# Tuning a minibinder against bacterial ribosomal protein bL21

The starting design is a helical minibinder of 89 residues, set against bL21, a protein of the bacterial large ribosomal subunit.

Starting design: SLPAEFRRLHRQFKEAARDHPGAKRLAELMEEAFQSIMNEEPEATTRRRMGKTADLAAELDLSERARRLAHRIMEVMIDMYFGPYSHHQ

Target: MYAIVKTGGKQFKAAKDDVIIVEKIDGEKGDTVTLNEVVMVCDDKGVKVGSPFVKGAQVEATIVRQGKAKKINAFNYKPKKNIRKRWGHRQPQTHLRIVSVSGGK

A model of the two together, with the target as the first chain:
């Protein structure tokens, strides 16, 4: 059983025990996060596709790490200094372990 | 390849569900959703077509074999559309 969830403007496949790396969600390691924007759910009995989200479906997750995206090293590429400074900024990220996927109605 | 697997399963579905009164329409919806993915049509259109396909598959009282083929077809389309290299982002 898995779901496709939308968070931070992006979509992720979520099955129990997966770790997904999403845009920062406030909280500490060990906190529970509920993802309600479930685009679809697939199990062995059928598929539900949301319009835009599957009613009653949700994904529960635990924060396992708060951190920043790895820096993309582009020093072999020097178009302009100001562009490089903006490029070097690392986006805050949250690592979530999927605890459960709820299939909705 | 995933598109080739869709075509194989789609043919098998049409054979397995030949006698079911709604099977022709379901096979047509499967093809429409598949083409939306392959042609990179707008996300809203593709999701609507996949949703209509899933809804009709759930509504029809398909034989066990036809039901499993329809489910497998949906899984293939999900992997095509939401997989690591999808274009829907």
């Amino acid at each position: 059983m898995y779901a496709i969830v939308k968070t931070g403007g992006k979509q992720f496949k979520a099955a129990k025990d997966d770790v997904i790396i999403v845009e920062k969600i406030d909280g500490e390691k060990g906190d529970t996060v509920t993802l309600n924007e479930v685009v679809m759910v697939c199990d062995d009995k059928g598929v539900k596709v949301g319009s835009p989200f599957v009613k009653g479906a949700q994904v529960e997750a635990t924060i396992v790490r708060q951190g920043k995206a790895k820096k993309i090293n582009a020093f072999n590429y020097k178009p302009k200094k100001n562009i490089r400074k903006r490029w070097g900024h690392r986006q805050p990220q949250t690592h979530l372990r999927i605890v459960s996927v709820s299939g909705g109605k | 390849s995933l598109p080739a697997e869709f075509r194989r399963l789609h043919r098998q579905f049409k054979e397995a569900a030949r006698d079911h009164p709604g099977a022709k329409r379901l096979a047509e919806l499967m093809e429409e959703a598949f083409q939306s993915i392959m042609n990179e049509e707008p996300e809203a259109t593709t999701r609507r077509r996949m949703g209509k396909t899933a809804d009709l598959a759930a509504e029809l009282d398909l034989s066990e074999r036809a039901r499993r083929l329809a489910h497998r077809i949906m899984e293939v389309m999900i992997d095509m559309y939401f997989g690591p290299y999808s274009h829907h982002q």

Every structure and effect described here comes from a prediction model, and no binding was measured.

The binder lays helices 3 and 4 across the target's strands. On helix 4, I78 and F82 cover a largely hydrophobic patch that includes target Y2, I4, V39 and M40. Binder M74 and E75 meet target V47 and C42, respectively, while binder H71 hydrogen-bonds to the backbone of target D43. From helix 3, E43 hydrogen-bonds to target Q11, R47 rests against target V39, and A54 touches target V47.

## Step 1: I to L at position 78, H to D at position 88

Predicted affinity is much lower with this pair, and the binder can no longer be placed reliably. Binder I78 sits among target Y2, M40, C42 and V47, whereas H88, in a binder loop, has no stable contact. The patch may need isoleucine's branching near the backbone, but neither mutation is tested alone. The starting design remains the running best.

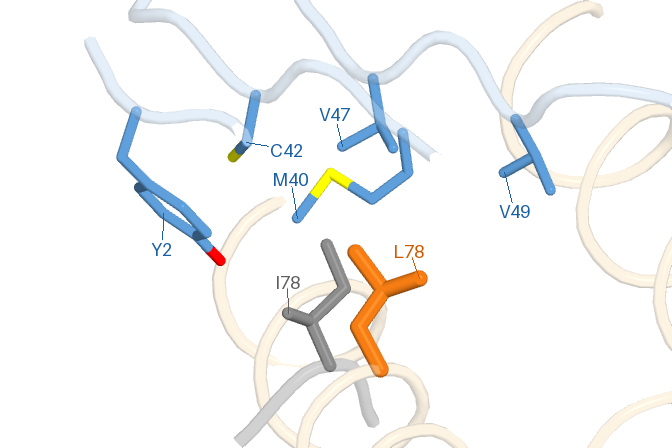
I to L at position 78 near target Y2, M40, C42 and V47, with the old side chain gray, the new one orange and target residues blue. These views use one predicted model apiece and draw its polar contacts as dashes; the text goes by what most predictions agree on, which may be fewer bonds.

## Step 2: H to Y at position 71, F to Y at position 82

Together, the tyrosines give far lower predicted affinity and are dropped. No dependable bound arrangement emerges. One enlarges the ring beside target D43, D44 and G46; the other adds a hydroxyl to the ring that lay against target I4, Q11, V39 and M40. This step cannot separate their effects.

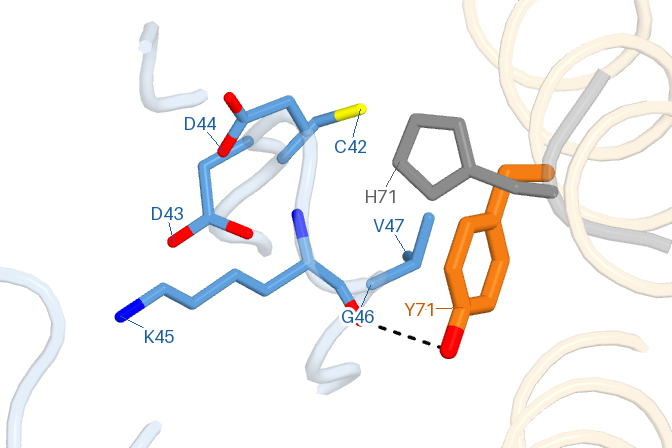
H to Y at position 71, beside target residues C42 through V47.

## Step 3: M to F at position 74

Predicted affinity is about the same. Phenylalanine contacts target V47 as methionine does, suggesting that either hydrophobic side chain serves. Elsewhere, binder M50 gains contact with target M40, while binder E75 loses target C42. The running best keeps methionine.

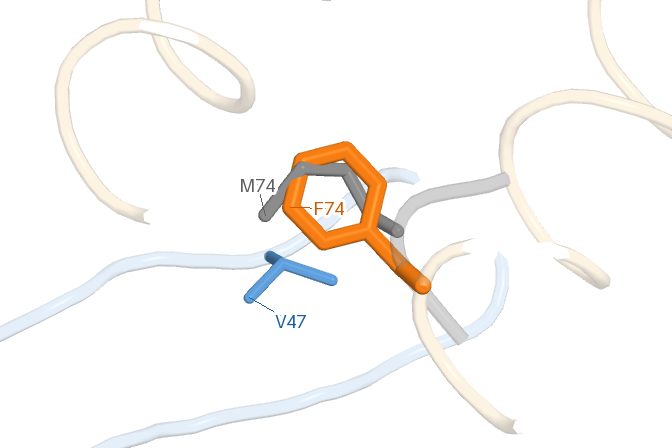
M to F at position 74, with target V47.

## Step 4: H to Y at position 71

Alone, this mutation sharply lowers predicted affinity and is discarded. Histidine's bond to the backbone of target D43 gives way to an uncertain placement of the whole binder, perhaps because tyrosine is too long for this turn in the target. That could account for step 2, leaving tyrosine at binder position 82 unjudged.

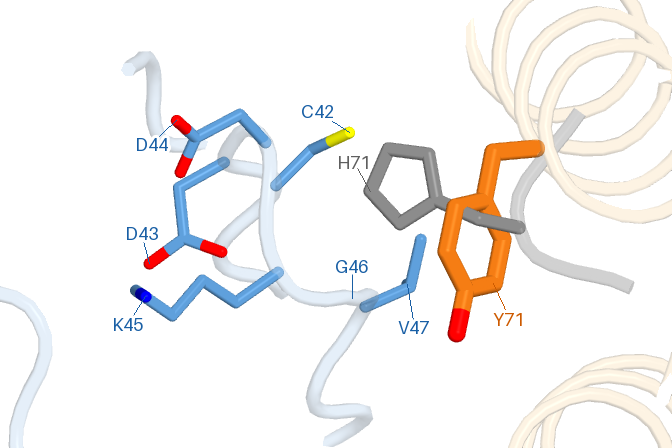
H to Y at position 71, near target D43, D44 and G46.

## Step 5: R to Q at position 47

Predicted affinity is higher with glutamine. Where arginine leaned from helix 3 onto target V39, binder Q47 hydrogen-bonds to the backbone of target G50 and P52. The shorter, neutral amide can both donate and accept hydrogen bonds, which probably suits the exposed backbone of this loop. This design becomes the running best.

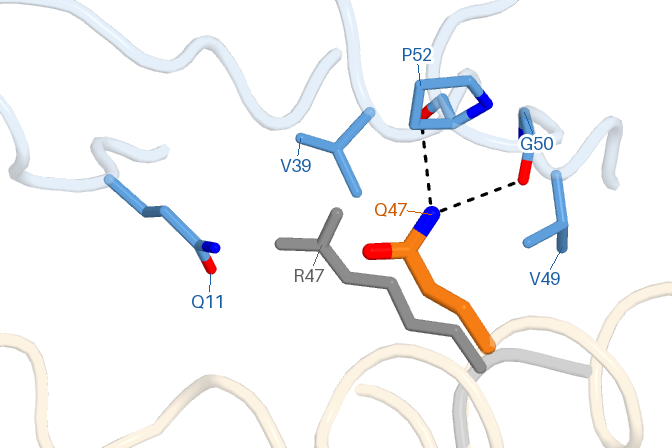
R to Q at position 47, with target V39, V49, G50 and P52.

## Step 6: H to Y at position 71

With binder Q47 in place, tyrosine again makes predicted affinity much lower. The model finds no convincing way to seat the binder, so the new bonds from helix 3 apparently cannot make up for disturbing the contact at target D43. Histidine stays.

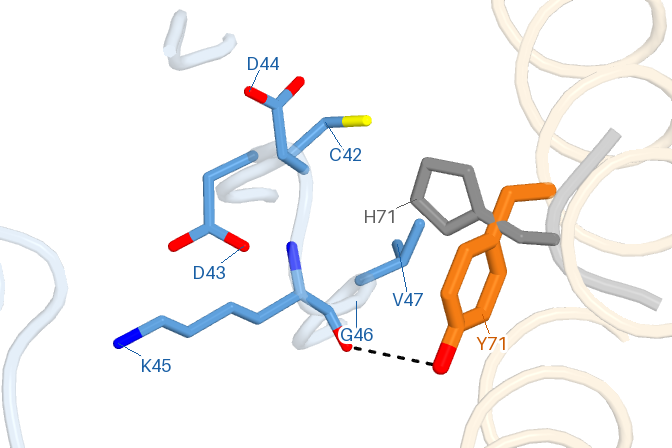
H to Y at position 71, alongside target D43, D44, K45 and G46.

## Step 7: I to L at position 37, F to L at position 82

This pair brings much higher predicted affinity. Position 37, on helix 2, has no lasting target contact before or after. Binder L82 keeps phenylalanine's contacts with target I4 and Q11, but trades target V39 and M40 for K13. Nearby, binder D79 gains a salt bridge to target K13, and binder Y81 now lies against target Q11 and hydrogen-bonds to it.

The smaller leucine plausibly lets helix 4 settle so that its neighbors engage, although an indirect contribution from position 37 cannot be excluded. Both mutations join Q47 in the running best.

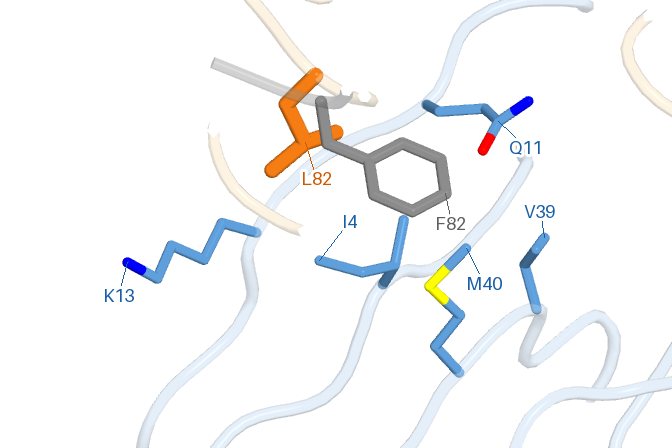
F to L at position 82, among target I4, Q11, K13, V39 and M40.

## Step 8: Q to H at position 89

Predicted affinity hardly moves. This is the binder's last residue, at the end of a loop, and neither side chain holds on to the target. Glutamine is retained.

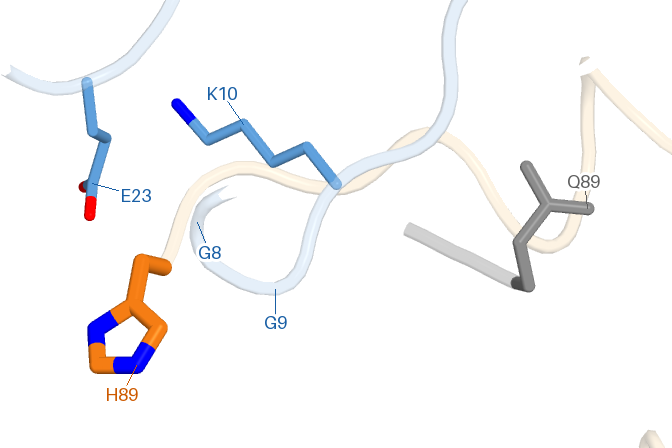
Q to H at position 89, with the old binder overlaid on the new pose near target G8, G9, K10 and E23.

## Step 9: Q to M at position 89

Methionine also leaves predicted affinity essentially unchanged and is not kept. A hydrophobic side chain finds no more of a partner than the polar ones do, consistent with a tail outside the interface.

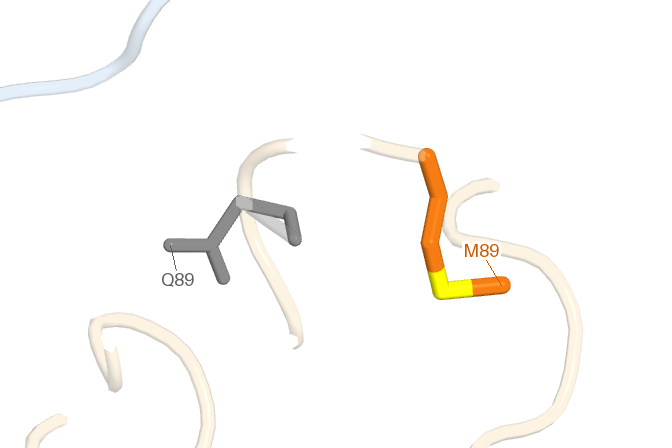
Q to M at position 89, with the old binder overlaid on the new pose and no target residue near enough to draw.

## Step 10: E to D at position 43

There is little change in predicted affinity. In the running best, binder E43 forms a salt bridge with target K6 and a hydrogen bond with target Q11. Aspartate, one carbon shorter, maintains neither. These bonds may add little because water competes for the same groups. The running best is unchanged.

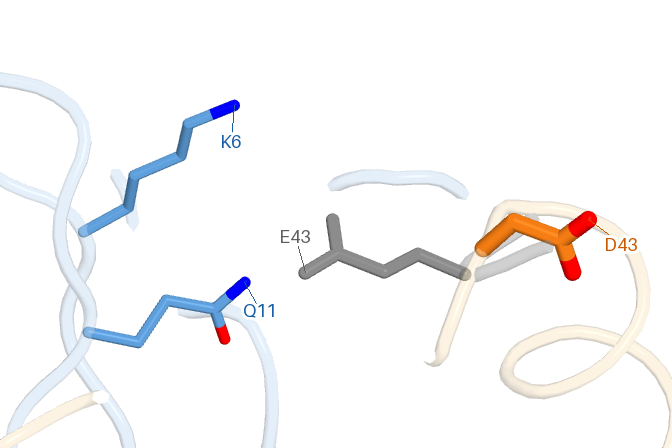
E to D at position 43, with target K6 and Q11.

## Step 11: M to V at position 50, L to W at position 82

Predicted affinity falls steeply, and neither mutation is carried forward. On helix 3, valine gives up methionine's contact with target M40 and only grazes target V49. Binder W82 covers the same target residues as the original phenylalanine and hydrogen-bonds to target Q11, but loses target K13. Meanwhile, binder Y81 parts from target Q11, and binder I78 from target C42.

The bulky tryptophan may displace its neighbors, though the shorter side chain at position 50 could also be responsible.

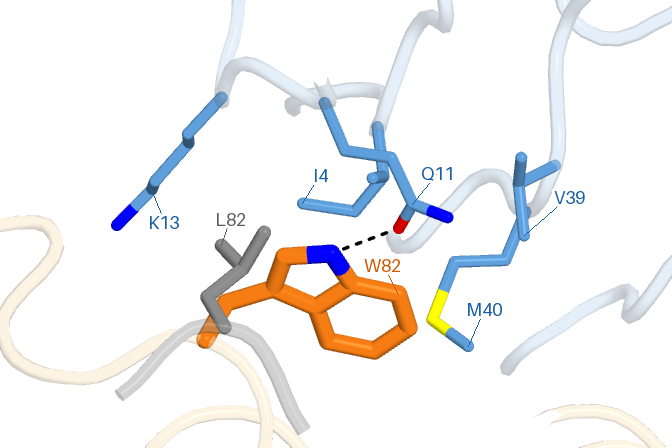
L to W at position 82, among target I4, Q11, K13, V39 and M40.

## Step 12: H to W at position 71

Tryptophan yields far lower predicted affinity, so histidine remains. The new ring preserves the bond to the backbone of target D43 and the contact with target G46, and also presses against target D43. Further along the helix, binder I78 loses target Y2. These modest changes do not fully explain the drop, but together with the tyrosine results they suggest that larger rings fit poorly here.

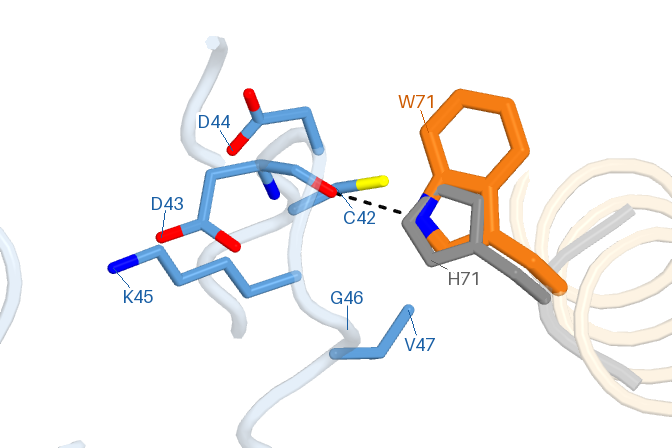
H to W at position 71, beside target residues C42 through V47.

## Step 13: Q to E at position 12

Predicted affinity holds roughly level. Position 12 lies on helix 1, away from the target, so the added negative charge has no partner there. The mutation is set aside.

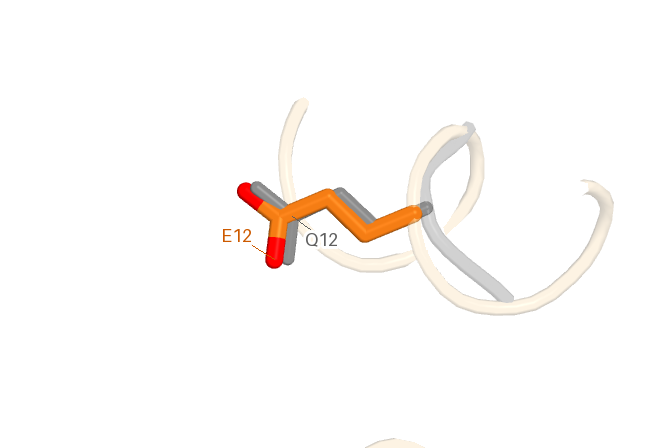
Q to E at position 12, with no target residue close enough to show.

## Step 14: E to S at position 43

With serine, predicted affinity is much as before. Like aspartate, it loses the links to target K6 and Q11, and it removes the charge as well. This strengthens the inference that binder E43 contributes little, though it stays in the running best.

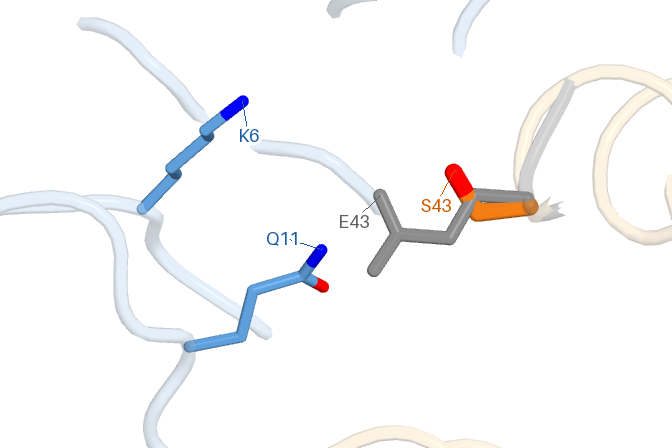
E to S at position 43, with target K6 and Q11.

## Step 15: M to F at position 50, S to M at position 86

The pair makes no appreciable difference to predicted affinity and is not adopted. Binder F50 keeps target M40 and adds target V49, while loop position 86 loses its faint contact with target Q11. Binder I78 also loses target C42, and binder Y81 loses target V39, so gains and losses may cancel.

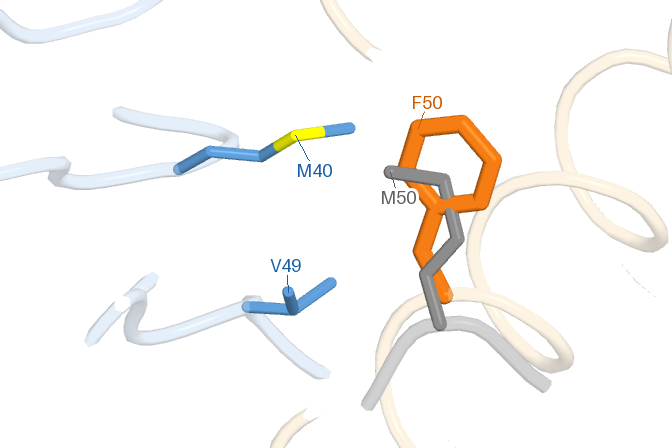
M to F at position 50, with target M40 and V49.

## Step 16: Y to F at position 81

Predicted affinity stays about where it was. Removing the hydroxyl removes the hydrogen bond to target Q11, yet the ring still covers target Q11, V39 and M40. The ring's packing therefore seems to matter more than that bond. The running best keeps tyrosine.

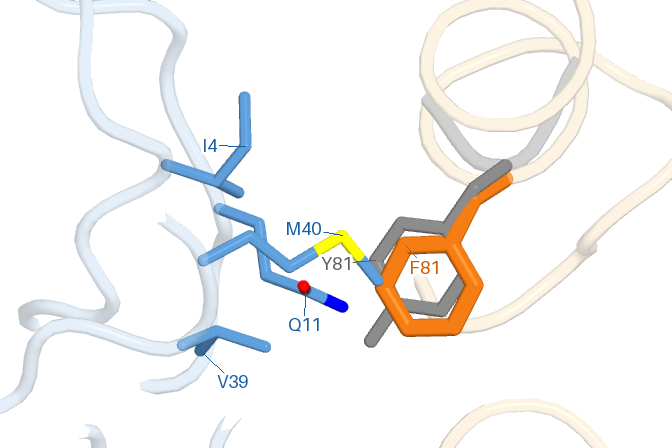
Y to F at position 81, near target I4, Q11, V39 and M40.

## Step 17: S to T at position 86

Threonine gives similar predicted affinity and is not retained. Serine only brushes target Q11 from the binder's tail, and threonine makes no consistent contact. Binder I78 also loses target Y2, which suggests that the same loss in step 12 does not by itself explain that outcome.

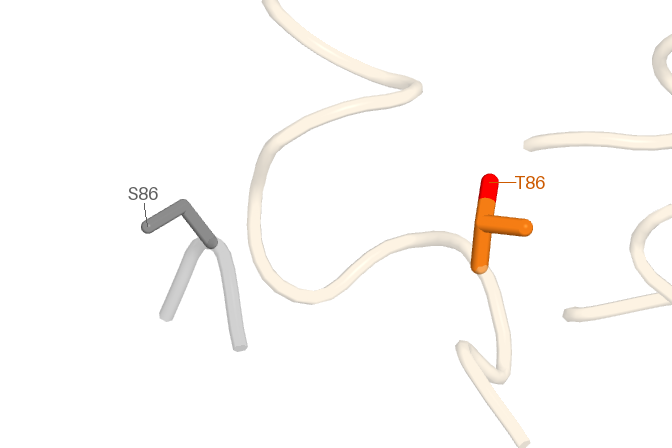
S to T at position 86, with the old binder overlaid on the new pose and no target residue within drawing range.

## The resulting design and what bL21 asks of a binder

The best design overall comes from step 7 and has much higher predicted affinity than the start, with a confidently modelled interface. It carries I to L at position 37, R to Q at position 47 and F to L at position 82.

Final design: SLPAEFRRLHRQFKEAARDHPGAKRLAELMEEAFQSLMNEEPEATTQRRMGKTADLAAELDLSERARRLAHRIMEVMIDMYLGPYSHHQ

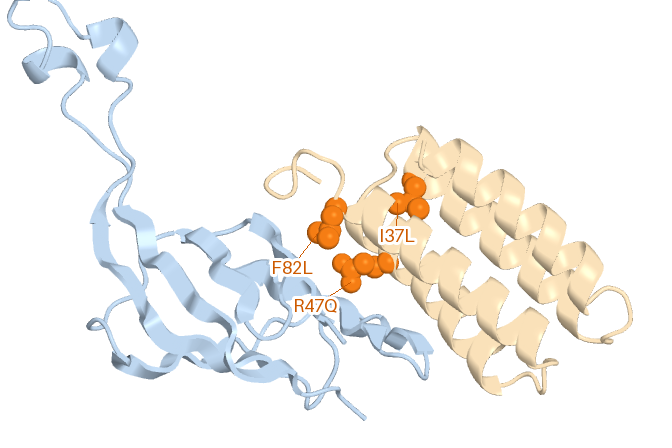
The whole final complex, with the target pale blue, the binder pale orange and side chains that differ from the start as orange spheres.

The predictions favor hydrophobic coverage of the target's strands. Binder I78 is central, meeting target Y2, I4, M40, C42 and V47. Around it, binder M50 covers target M40, binder A54 and M74 meet target V47, and an aromatic ring at binder position 81 spans target Q11, V39 and M40. Phenylalanine is tolerated at positions 74 and 81, and in a paired change at 50.

At the borders of this patch, they favor histidine at binder position 71 and glutamine at 47, both bonding to the target's backbone. Leucine is the best-supported choice at binder position 82, alongside a salt bridge from binder D79 to target K13, although it was introduced only together with binder L37.

The clearest thing to avoid is tyrosine or tryptophan at binder position 71. Leucine at 78, valine at 50 and tryptophan at 82 are suspect, but appear only in paired mutations. The changes tried at binder positions 12, 43, 86 and 89 leave predicted affinity about the same.